The starting design was a nanobody (VHH) set against an OmpA family protein from Bacillaceae. Nothing was tested at the bench: all structures and all effects on binding come from a model.

Target: MLTTDDEEIKIQLPDEILFDHDKSDLKPDAQDTLNELIQSLETLKEDTVIQINGHTDSTGDDQYNMTLSENRAKAIEAYLRQSEKVNHMQISIHGFGETRPIAPNNTEEGKAKNRRVEIVINPK

Starting nanobody: EVQLVESGGGLVQTGDSLRLSCAASGSDEIPDSMAWFRQAPGKQRELVARVWKSGMTMYADFAKVRFTISRDTAKQTVYLQMSSLRPEDTAVYYCAVSLGGRTYWGQGTQVTVSS

This is the structural model for those sequences.
């Protein structure tokens, strides 16, 4: 449950629970997670602003990773908009590829942390 | 009935780190989510961070840089790693567990950050 009106909230979703390797189509198993997210978003005001930011690790081509991360963010946006209330909120998406790491890309643990979607509610 | 045991609180200085732990017992079901809340004197209880069994996490604005929530599903335990602590982080920190449509609360652990 989200409890902070107009405060910025950051949600992190590991890519592995949402997508197969190199895919931007949502896994069937992702529905449970995204439905939990929708339930949380539906408690918010209708003027809520949502950013969906896709990220990858540093493996592979940087231009490919930019496109993959953007397509992944788009897939999540499309799913969230199935909720009538969320569909009326302001949603934007951005693909950052590998340019915004939160952990070192030289370990598998760090790469796993970087492969994520971040959803920022009421960004400042 | 679900029981929650919090630990790791204490008195520290500005800039220090603390790791809070909360173990859930009394049910074999995996909680839908586990969270930390805090309540400073004279203020309302506020969310710090939440983690779902899926691995999805949520952070309040004041926590998103300095705090990390995690869970160990095998131990049914949630952690809050707090770094770069400030006097304004002084509060009672409460563990919360959502299971079966219900929310269970711990008794709280005091965190006090001195100048």
């Amino acid at each position: 449950m989200l409890t902070t009106d107009d405060e910025e909230i950051k949600i992190q979703l590991p890519d592995e629970i949402l997508f197969d390797h190199d895919k931007s189509d949502l896994k069937p198993d992702a529905q449970d997670t995204l439905n939990e997210l929708i339930q949380s978003l539906e408690t918010l005001k209708e003027d809520t602003v949502i950013q969906i930011n896709g990220h990858t690790d540093s493996t592979g081509d940087d231009q490919y990773n930019m496109t993959l991360s953007e397509n992944r963010a788009k897939a999540i946006e499309a799913y969230l908009r199935q909720s009538e209330k969320v569909n009326h909120m302001q949603i934007s998406i951005h693909g950052f590829g590998e340019t915004r790491p939160i952990a070192p890309n030289n370990t598998e643990e760090g790469k796993a942390k970087n492969r994520r979607v971040e959803i920022v509610i009421n960004p400042k | 009935e679900v029981q929650l045991v919090e630990s790791g609180g204490g008195l520290v200085q500005t800039g220090d780190s603390l790791r809070l732990s909360c173990a859930a017992s009394g049910s074999d079901e995996i909680p839908d989510s586990m969270a930390w809340f805090r309540q400073a004197p004279g203020k309302q209880r506020e969310l710090v961070a939440r983690v779902w069994k899926s691995g999805m996490t949520m952070y309040a604005d004041f926590a998103k840089v300095r705090f990390t929530i995690s869970r160990d599903t095998a131990k049914q335990t949630v952690y809050l790693q707090m770094s770069s602590l400030r006097p304004e982080d002084t509060a009672v920190y409460y563990c919360a567990v959502s299971l079966g449509g219900r929310t269970y609360w711990g008794q709280g652990t005091q965190v006090t950050v001195s100048s």

Residues are numbered sequentially along each chain, not by an antibody scheme. The binder's CDR2 lay along a target strand, pairing backbone to backbone through Thr57 with target Gln12 and Tyr59 with target Lys10, and framework Asp61 continued the pairing with target Glu8. Binder Met56 packed between the strand (Ile11, Leu13) and a target helix (Thr33, Leu37), while Met58 lay against target Leu2, Ile9 and Ile11. Binder Trp52 and Ser54 rested on the helix, at Glu36 and Thr33 respectively. Binder Lys64 formed a salt bridge with target Glu8, although Asp61 sat close to the like charges of target Glu7 and Glu8.

Each mutant was built on the best design so far, called the reference, and compared with it.

## Mutant 1: T57P

T57P was predicted to be strongly deleterious. Binder Thr57 had hydrogen-bonded to the backbone of target Gln12, and with proline the model found no reliable pose. Proline lacks an amide hydrogen and restricts the backbone, so it probably disrupted the strand pairing.

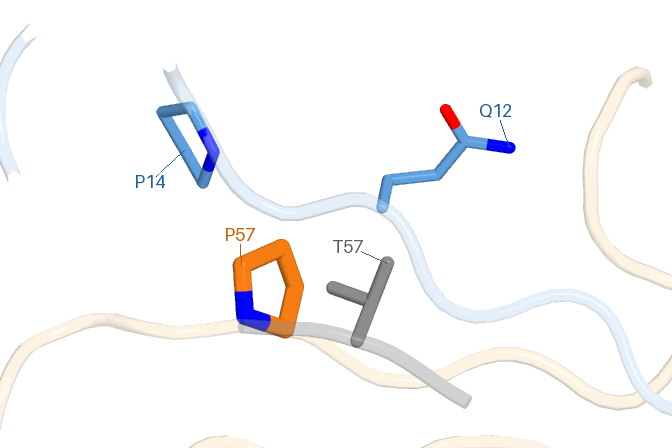
T57P beside target Gln12 and Pro14, with the old side chain in gray, the new one in orange and the target's residues in blue. Here and below, any dashes link polar atoms that lie close in one sampled model; some don't hold up in repeat predictions, and the text doesn't count them.

## Mutant 2: R50G+M56F

R50G+M56F ranked far lower than the reference. In CDR2, Arg50 had only grazed target Met1, whereas Met56 had nestled among target Ile11, Leu13, Thr33 and Leu37. The mutant could not be placed with confidence. A rigid ring may fit poorly where flexible methionine did, and glycine may loosen the binder's strand, but the two effects could not be separated.

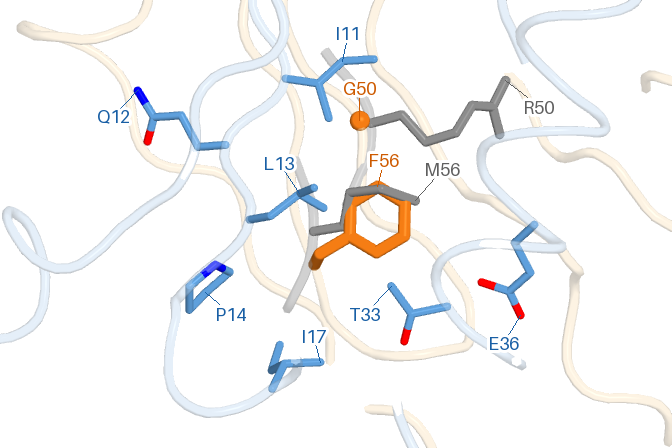
R50G+M56F with target Ile11, Gln12, Leu13, Pro14, Ile17, Thr33 and Glu36.

## Mutant 3: D28T

D28T was predicted to be neutral. Neither aspartate nor threonine at this CDR1 position made lasting contact with the target, so the lost charge apparently mattered little. The starting design remained the reference.

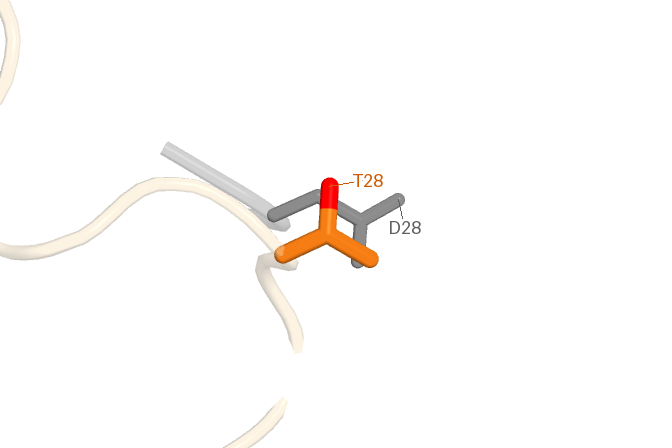
D28T, with no target residue near enough to be drawn.

## Mutant 4: D28S

With D28S, predicted binding was essentially unchanged, and the mutation was not kept. Serine also stayed clear of the target. Elsewhere, binder Glu46 came near the like charge of target Glu7, with no evident cost.

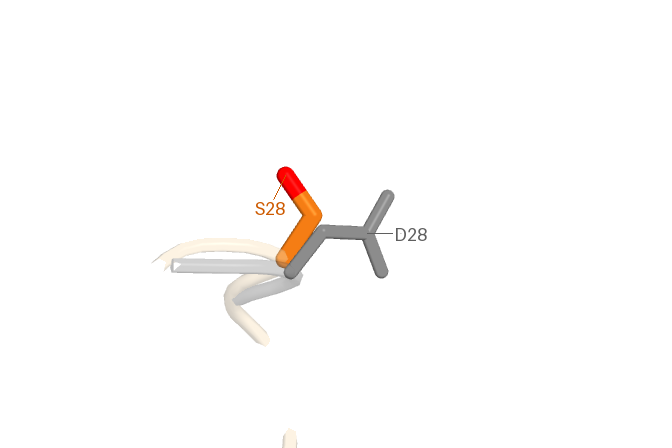
D28S, with the old binder laid onto the new pose and no target residue near enough to be drawn.

## Mutant 5: S98D

S98D was computed to be favorable, and this mutant became the reference. Position 98 lies in CDR3, and neither serine nor aspartate had a steady partner on the target. The contacts therefore did not explain the gain, though an indirect effect on the loop is possible.

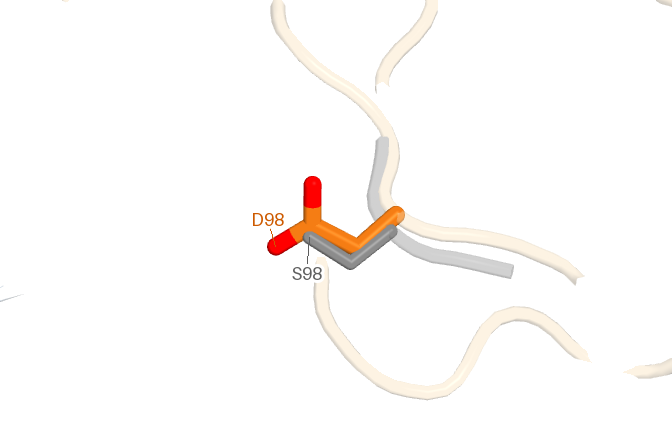
S98D, with no target residue near enough to be drawn.

## Mutant 6: G55I

G55I was predicted to destabilize the complex severely. Gly55, in CDR2, had brushed target Gln12 and Pro14, and isoleucine left the pose uncertain. Glycine can adopt turn conformations that a branched residue cannot, and there may also have been too little room for a side chain so near the target.

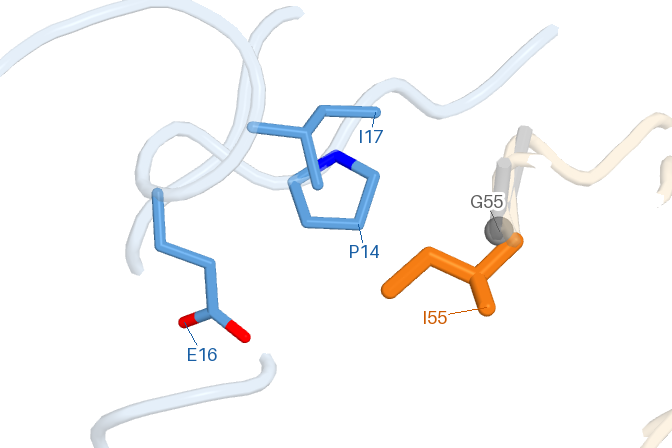
G55I with target Pro14, Glu16 and Ile17.

## Mutant 7: Y59L

Predicted binding was much weaker with Y59L. Leucine kept the backbone hydrogen bond that Tyr59 had made with target Lys10, but binder Lys64 no longer packed against that lysine. The backbone bond alone was apparently not enough, and the aromatic ring may have supported this end of CDR2.

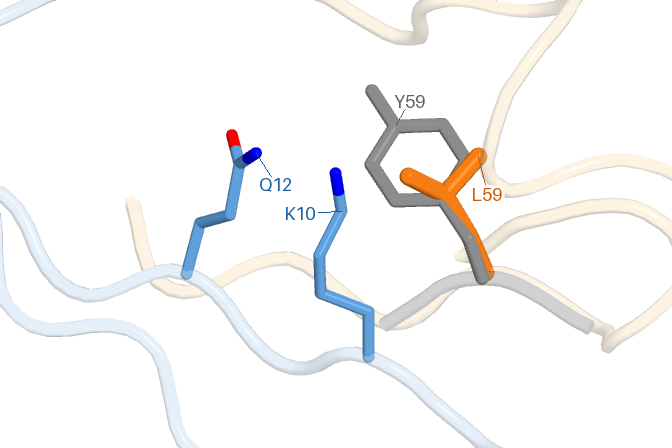
Y59L with target Lys10 and Gln12.

## Mutant 8: Y59I

Y59I likewise ranked far lower. The backbone bond to target Lys10 again survived, and this time no other contact changed, so the contacts gave no explanation. Two aliphatic replacements faring poorly suggested that a broad, flat side chain mattered here more than hydrophobicity alone.

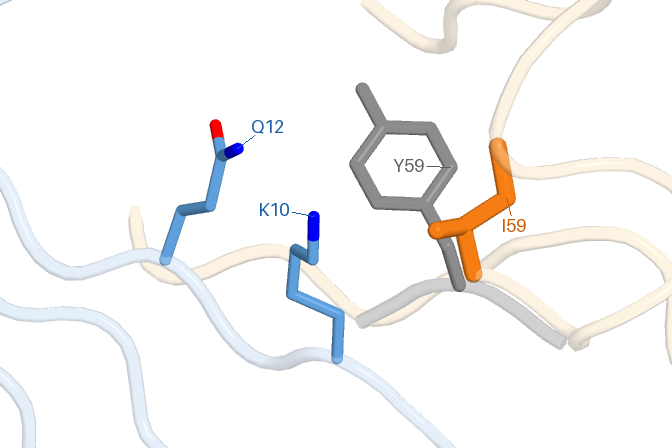
Y59I with target Lys10 and Gln12.

## Mutant 9: S54D

S54D was computed to be highly unfavorable. Binder Ser54 had packed against Thr33 on the target helix, and aspartate yielded no dependable pose. One likely reason is that it brought a negative charge close to target Glu36, a turn further along the helix.

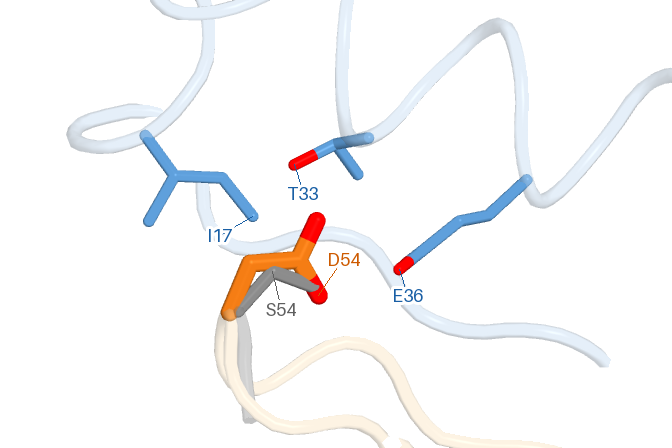
S54D, laid onto the earlier design's pose, with target Ile17, Thr33 and Glu36.

## Mutant 10: Y59W

Y59W was predicted to be beneficial and joined S98D in the reference. Tryptophan preserved the backbone bond to target Lys10. The only new interaction was a like-charge approach of binder Asp32 to target Glu36, which would not account for a gain. Taken with the leucine and isoleucine results, the outcome suggested that position 59 suits a large aromatic ring.

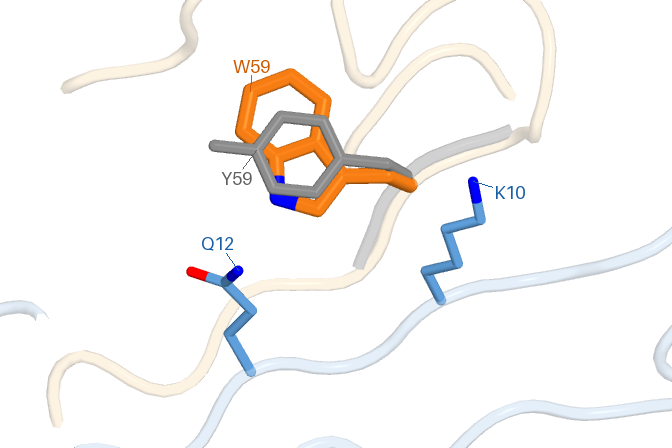
Y59W with target Lys10 and Gln12.

## Mutant 11: T57I

T57I ranked far below the new reference. Isoleucine retained the backbone bond to target Gln12, and binder Trp59 even gained packing against target Lys10 and Gln12, so the contacts did not explain the drop. Threonine and isoleucine are both branched and suit strands, which hints that threonine's hydroxyl or smaller size was important.

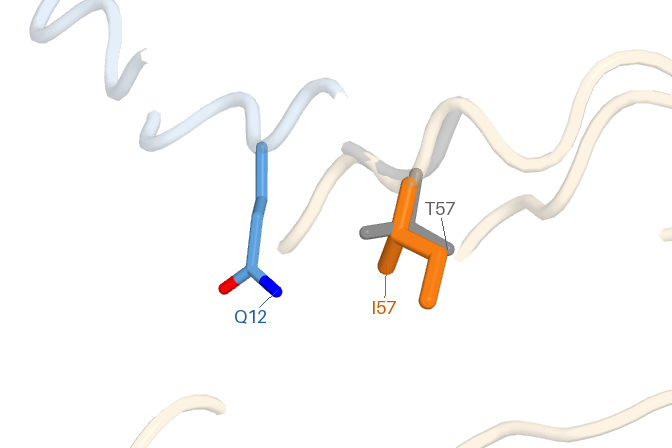
T57I with target Gln12.

## Mutant 12: R50H

R50H was predicted to weaken binding greatly. Histidine packed against target Met1, which arginine had only skimmed, and binder Trp59 settled against target Lys10 and Gln12. However, binder Ser54 lost its packing on target Thr33. The shorter, mostly uncharged side chain may have shifted CDR2, trading contact on the helix for less useful contact elsewhere.

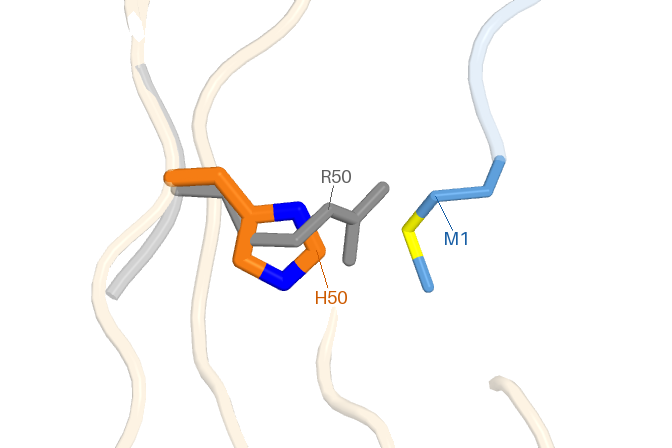
R50H with target Met1.

## Mutant 13: S54G

S54G was predicted to be markedly deleterious. Serine's packing against target Thr33 disappeared, and glycine made only a glancing contact with target Ile17. Removing the side chain probably cost the binder a foothold on the helix and made the turn more flexible.

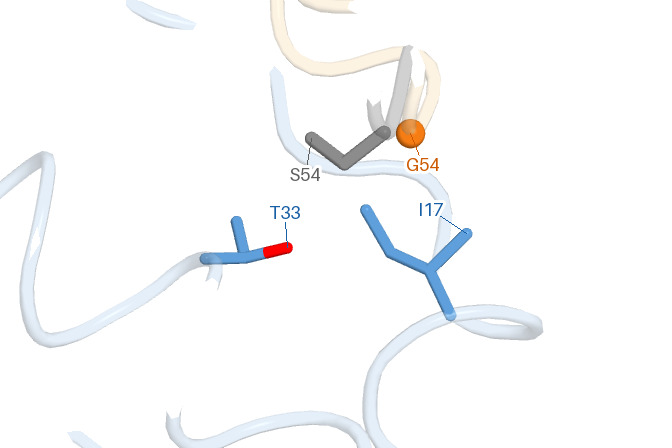
S54G with target Ile17 and Thr33.

## Mutant 14: R50F

R50F was computed to be very unfavorable. Replacing the arginine at the edge of target Met1 with phenylalanine left no convincing pose. As with histidine, a ring did not stand in for arginine, whose reach, charge or hydrogen bonding seemed to matter more than its faint contact implied.

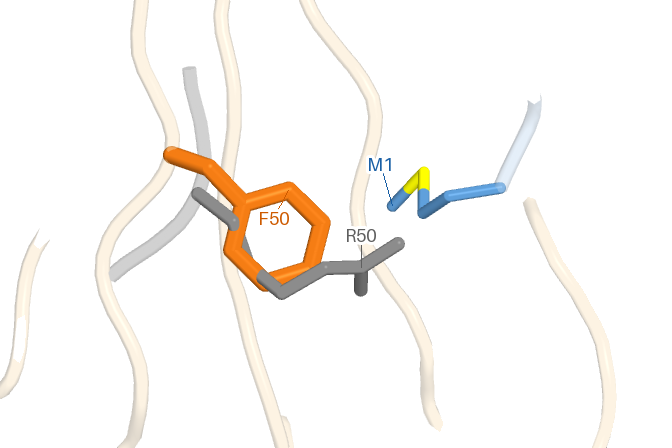
R50F with target Met1.

## Mutant 15: S54T

S54T ranked lower, though by less than the aspartate and glycine mutants had. Where serine had packed against target Thr33, threonine only lightly touched Thr33 and Ile17. Keeping the hydroxyl may have limited the loss, while the added methyl group may have prevented a close fit.

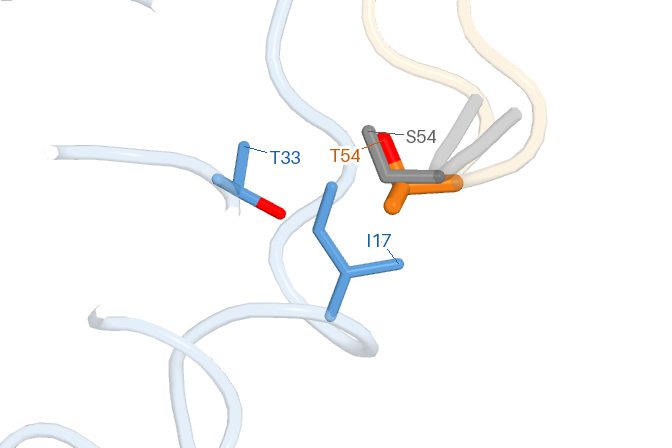
S54T with target Ile17 and Thr33.

## Mutant 16: R50L+G55I

R50L+G55I was predicted to destabilize the complex sharply. Binder Arg50 had been in light contact with target Met1, and Gly55 with target Gln12 and Pro14, but the double mutant had no well-defined pose. G55I had already done this without R50L, so the result said little about leucine at position 50.

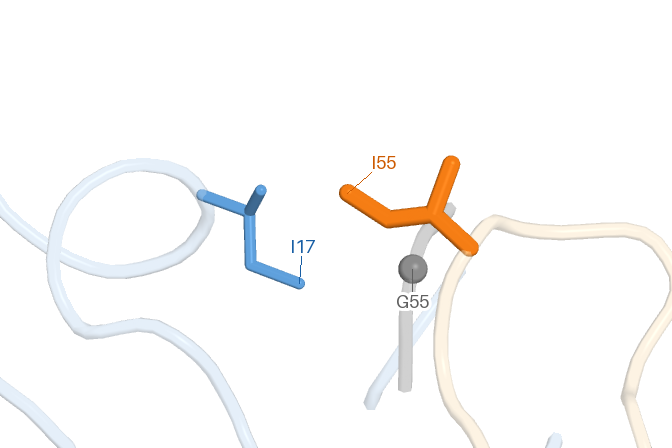
The G55I mutation of this pair, with target Ile17.

## Mutant 17: D32E+M58A

Predicted binding was stronger with D32E+M58A, and both mutations were carried forward. In CDR1, binder Asp32 had sat near the like charge of target Glu36, whereas Glu32 merely grazed that residue. In CDR2, Met58 had packed against target Leu2, Ile9 and Ile11, whereas alanine touched these and Lys10 only lightly.

The binder's framework contacts also changed. Arg45 gained a backbone hydrogen bond to target Thr4, and Leu47 packed against target Ile9. Asp61 lost its packing on target Glu8, and the acidic neighbor of Glu46 switched from target Glu7 to Asp5. The smaller residue 58 may have let the target's N-terminal segment settle against the framework, and Glu32 may have eased repulsion, but neither mutation was tried alone.

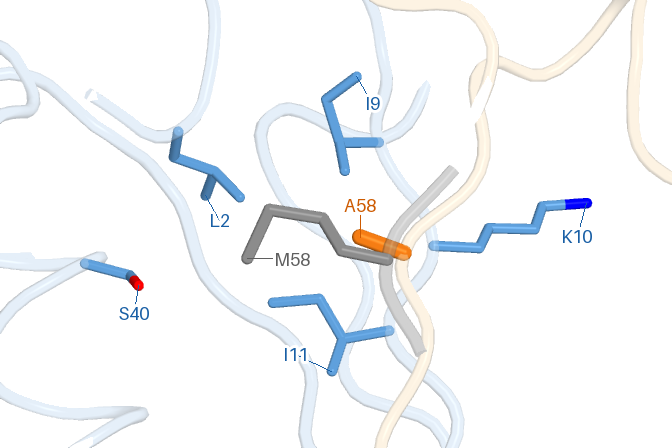
The M58A mutation of this pair, with target Leu2, Ile9, Lys10, Ile11 and Ser40.

## Mutant 18: E32D+A58P

E32D+A58P ranked far lower. The light contacts of binder Glu32 with the target helix, and of Ala58 with target Leu2 and the strand, gave way to an unresolved pose. Proline between the paired residues 57 and 59 was the likelier cause, since earlier references had accommodated Asp32, but this mutant did not isolate it.

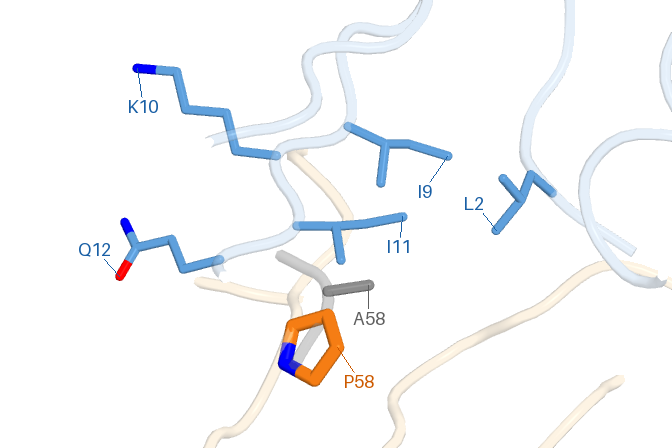
The A58P mutation of this pair, with target Leu2, Ile9, Lys10, Ile11 and Gln12.

## Mutant 19: S54Y+W59F

S54Y+W59F was predicted to be deleterious and was not kept. In the reference, binder Ser54 packed against target Thr33 and hydrogen-bonded to target Glu36. Tyrosine spread over target Asp32, Thr33 and Glu36 but lost that hydrogen bond. Phe59 kept the backbone bond to target Lys10 and added packing on Gln12, while binder Glu46 moved from target Asp5 back toward Glu7. The lost hydrogen bond, the smaller ring at 59, or both may have outweighed the extra packing.

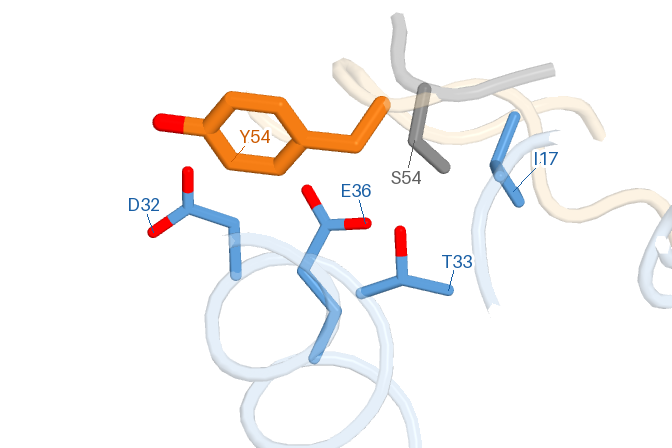
The S54Y mutation of this pair, with target Ile17, Asp32, Thr33 and Glu36.

## The final design

The best design was mutant 17, carrying D32E+M58A+Y59W+S98D. It ranked far higher than the starting design, and its interface was modelled with confidence.

Final nanobody: EVQLVESGGGLVQTGDSLRLSCAASGSDEIPESMAWFRQAPGKQRELVARVWKSGMTAWADFAKVRFTISRDTAKQTVYLQMSSLRPEDTAVYYCAVDLGGRTYWGQGTQVTVSS

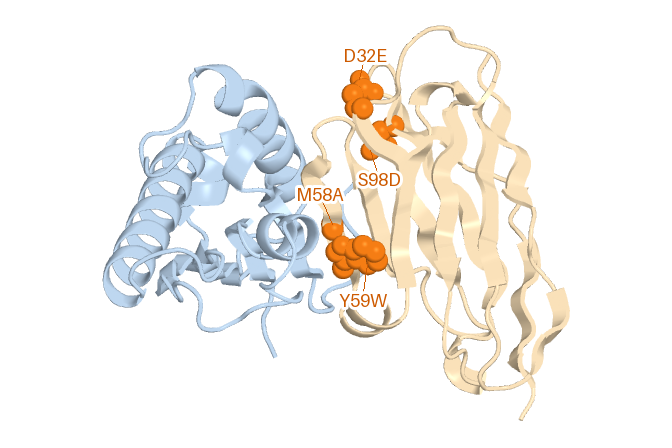
The final complex, with the target in pale blue, the binder in pale orange and the side chains that differ from the start as orange spheres.

## What this target wants from a binder

The predictions favored a CDR2 that paired with the target's strand, through binder residue 57 to Gln12 and residue 59 to Lys10. Threonine was preferred at 57 and a large aromatic at 59, with tryptophan ahead of tyrosine. Beside the strand, binder Met56 packed against target Ile11, Leu13, Glu36 and Leu37, and Trp52 against target Leu2 and Glu36, though neither was varied alone. Position 54 favored serine, small and uncharged, which fitted against target Thr33 and hydrogen-bonded to Glu36. Position 55 favored glycine over isoleucine.

At the target's N-terminus, the predictions favored binder Arg50, which in the final model hydrogen-bonded to the backbone of Met1. Framework Phe37, Arg45 and Leu47 held target Thr3, Thr4 and Ile9. Binder Asp61 and Lys64 formed salt bridges with target Lys10 and Glu118, respectively, although some like-charge pairs remained. Ala58 and Glu32 were favored as a pair, Asp98 was favored without a visible contact, and position 28 was indifferent to the changes tried.

The predictions argued against proline in the paired strand, isoleucine at 55 or 57, leucine or isoleucine at 59, rings at 50, and either adding a negative charge or removing the side chain at 54. Extra packing was not enough in itself, as several mutants that gained it still ranked lower.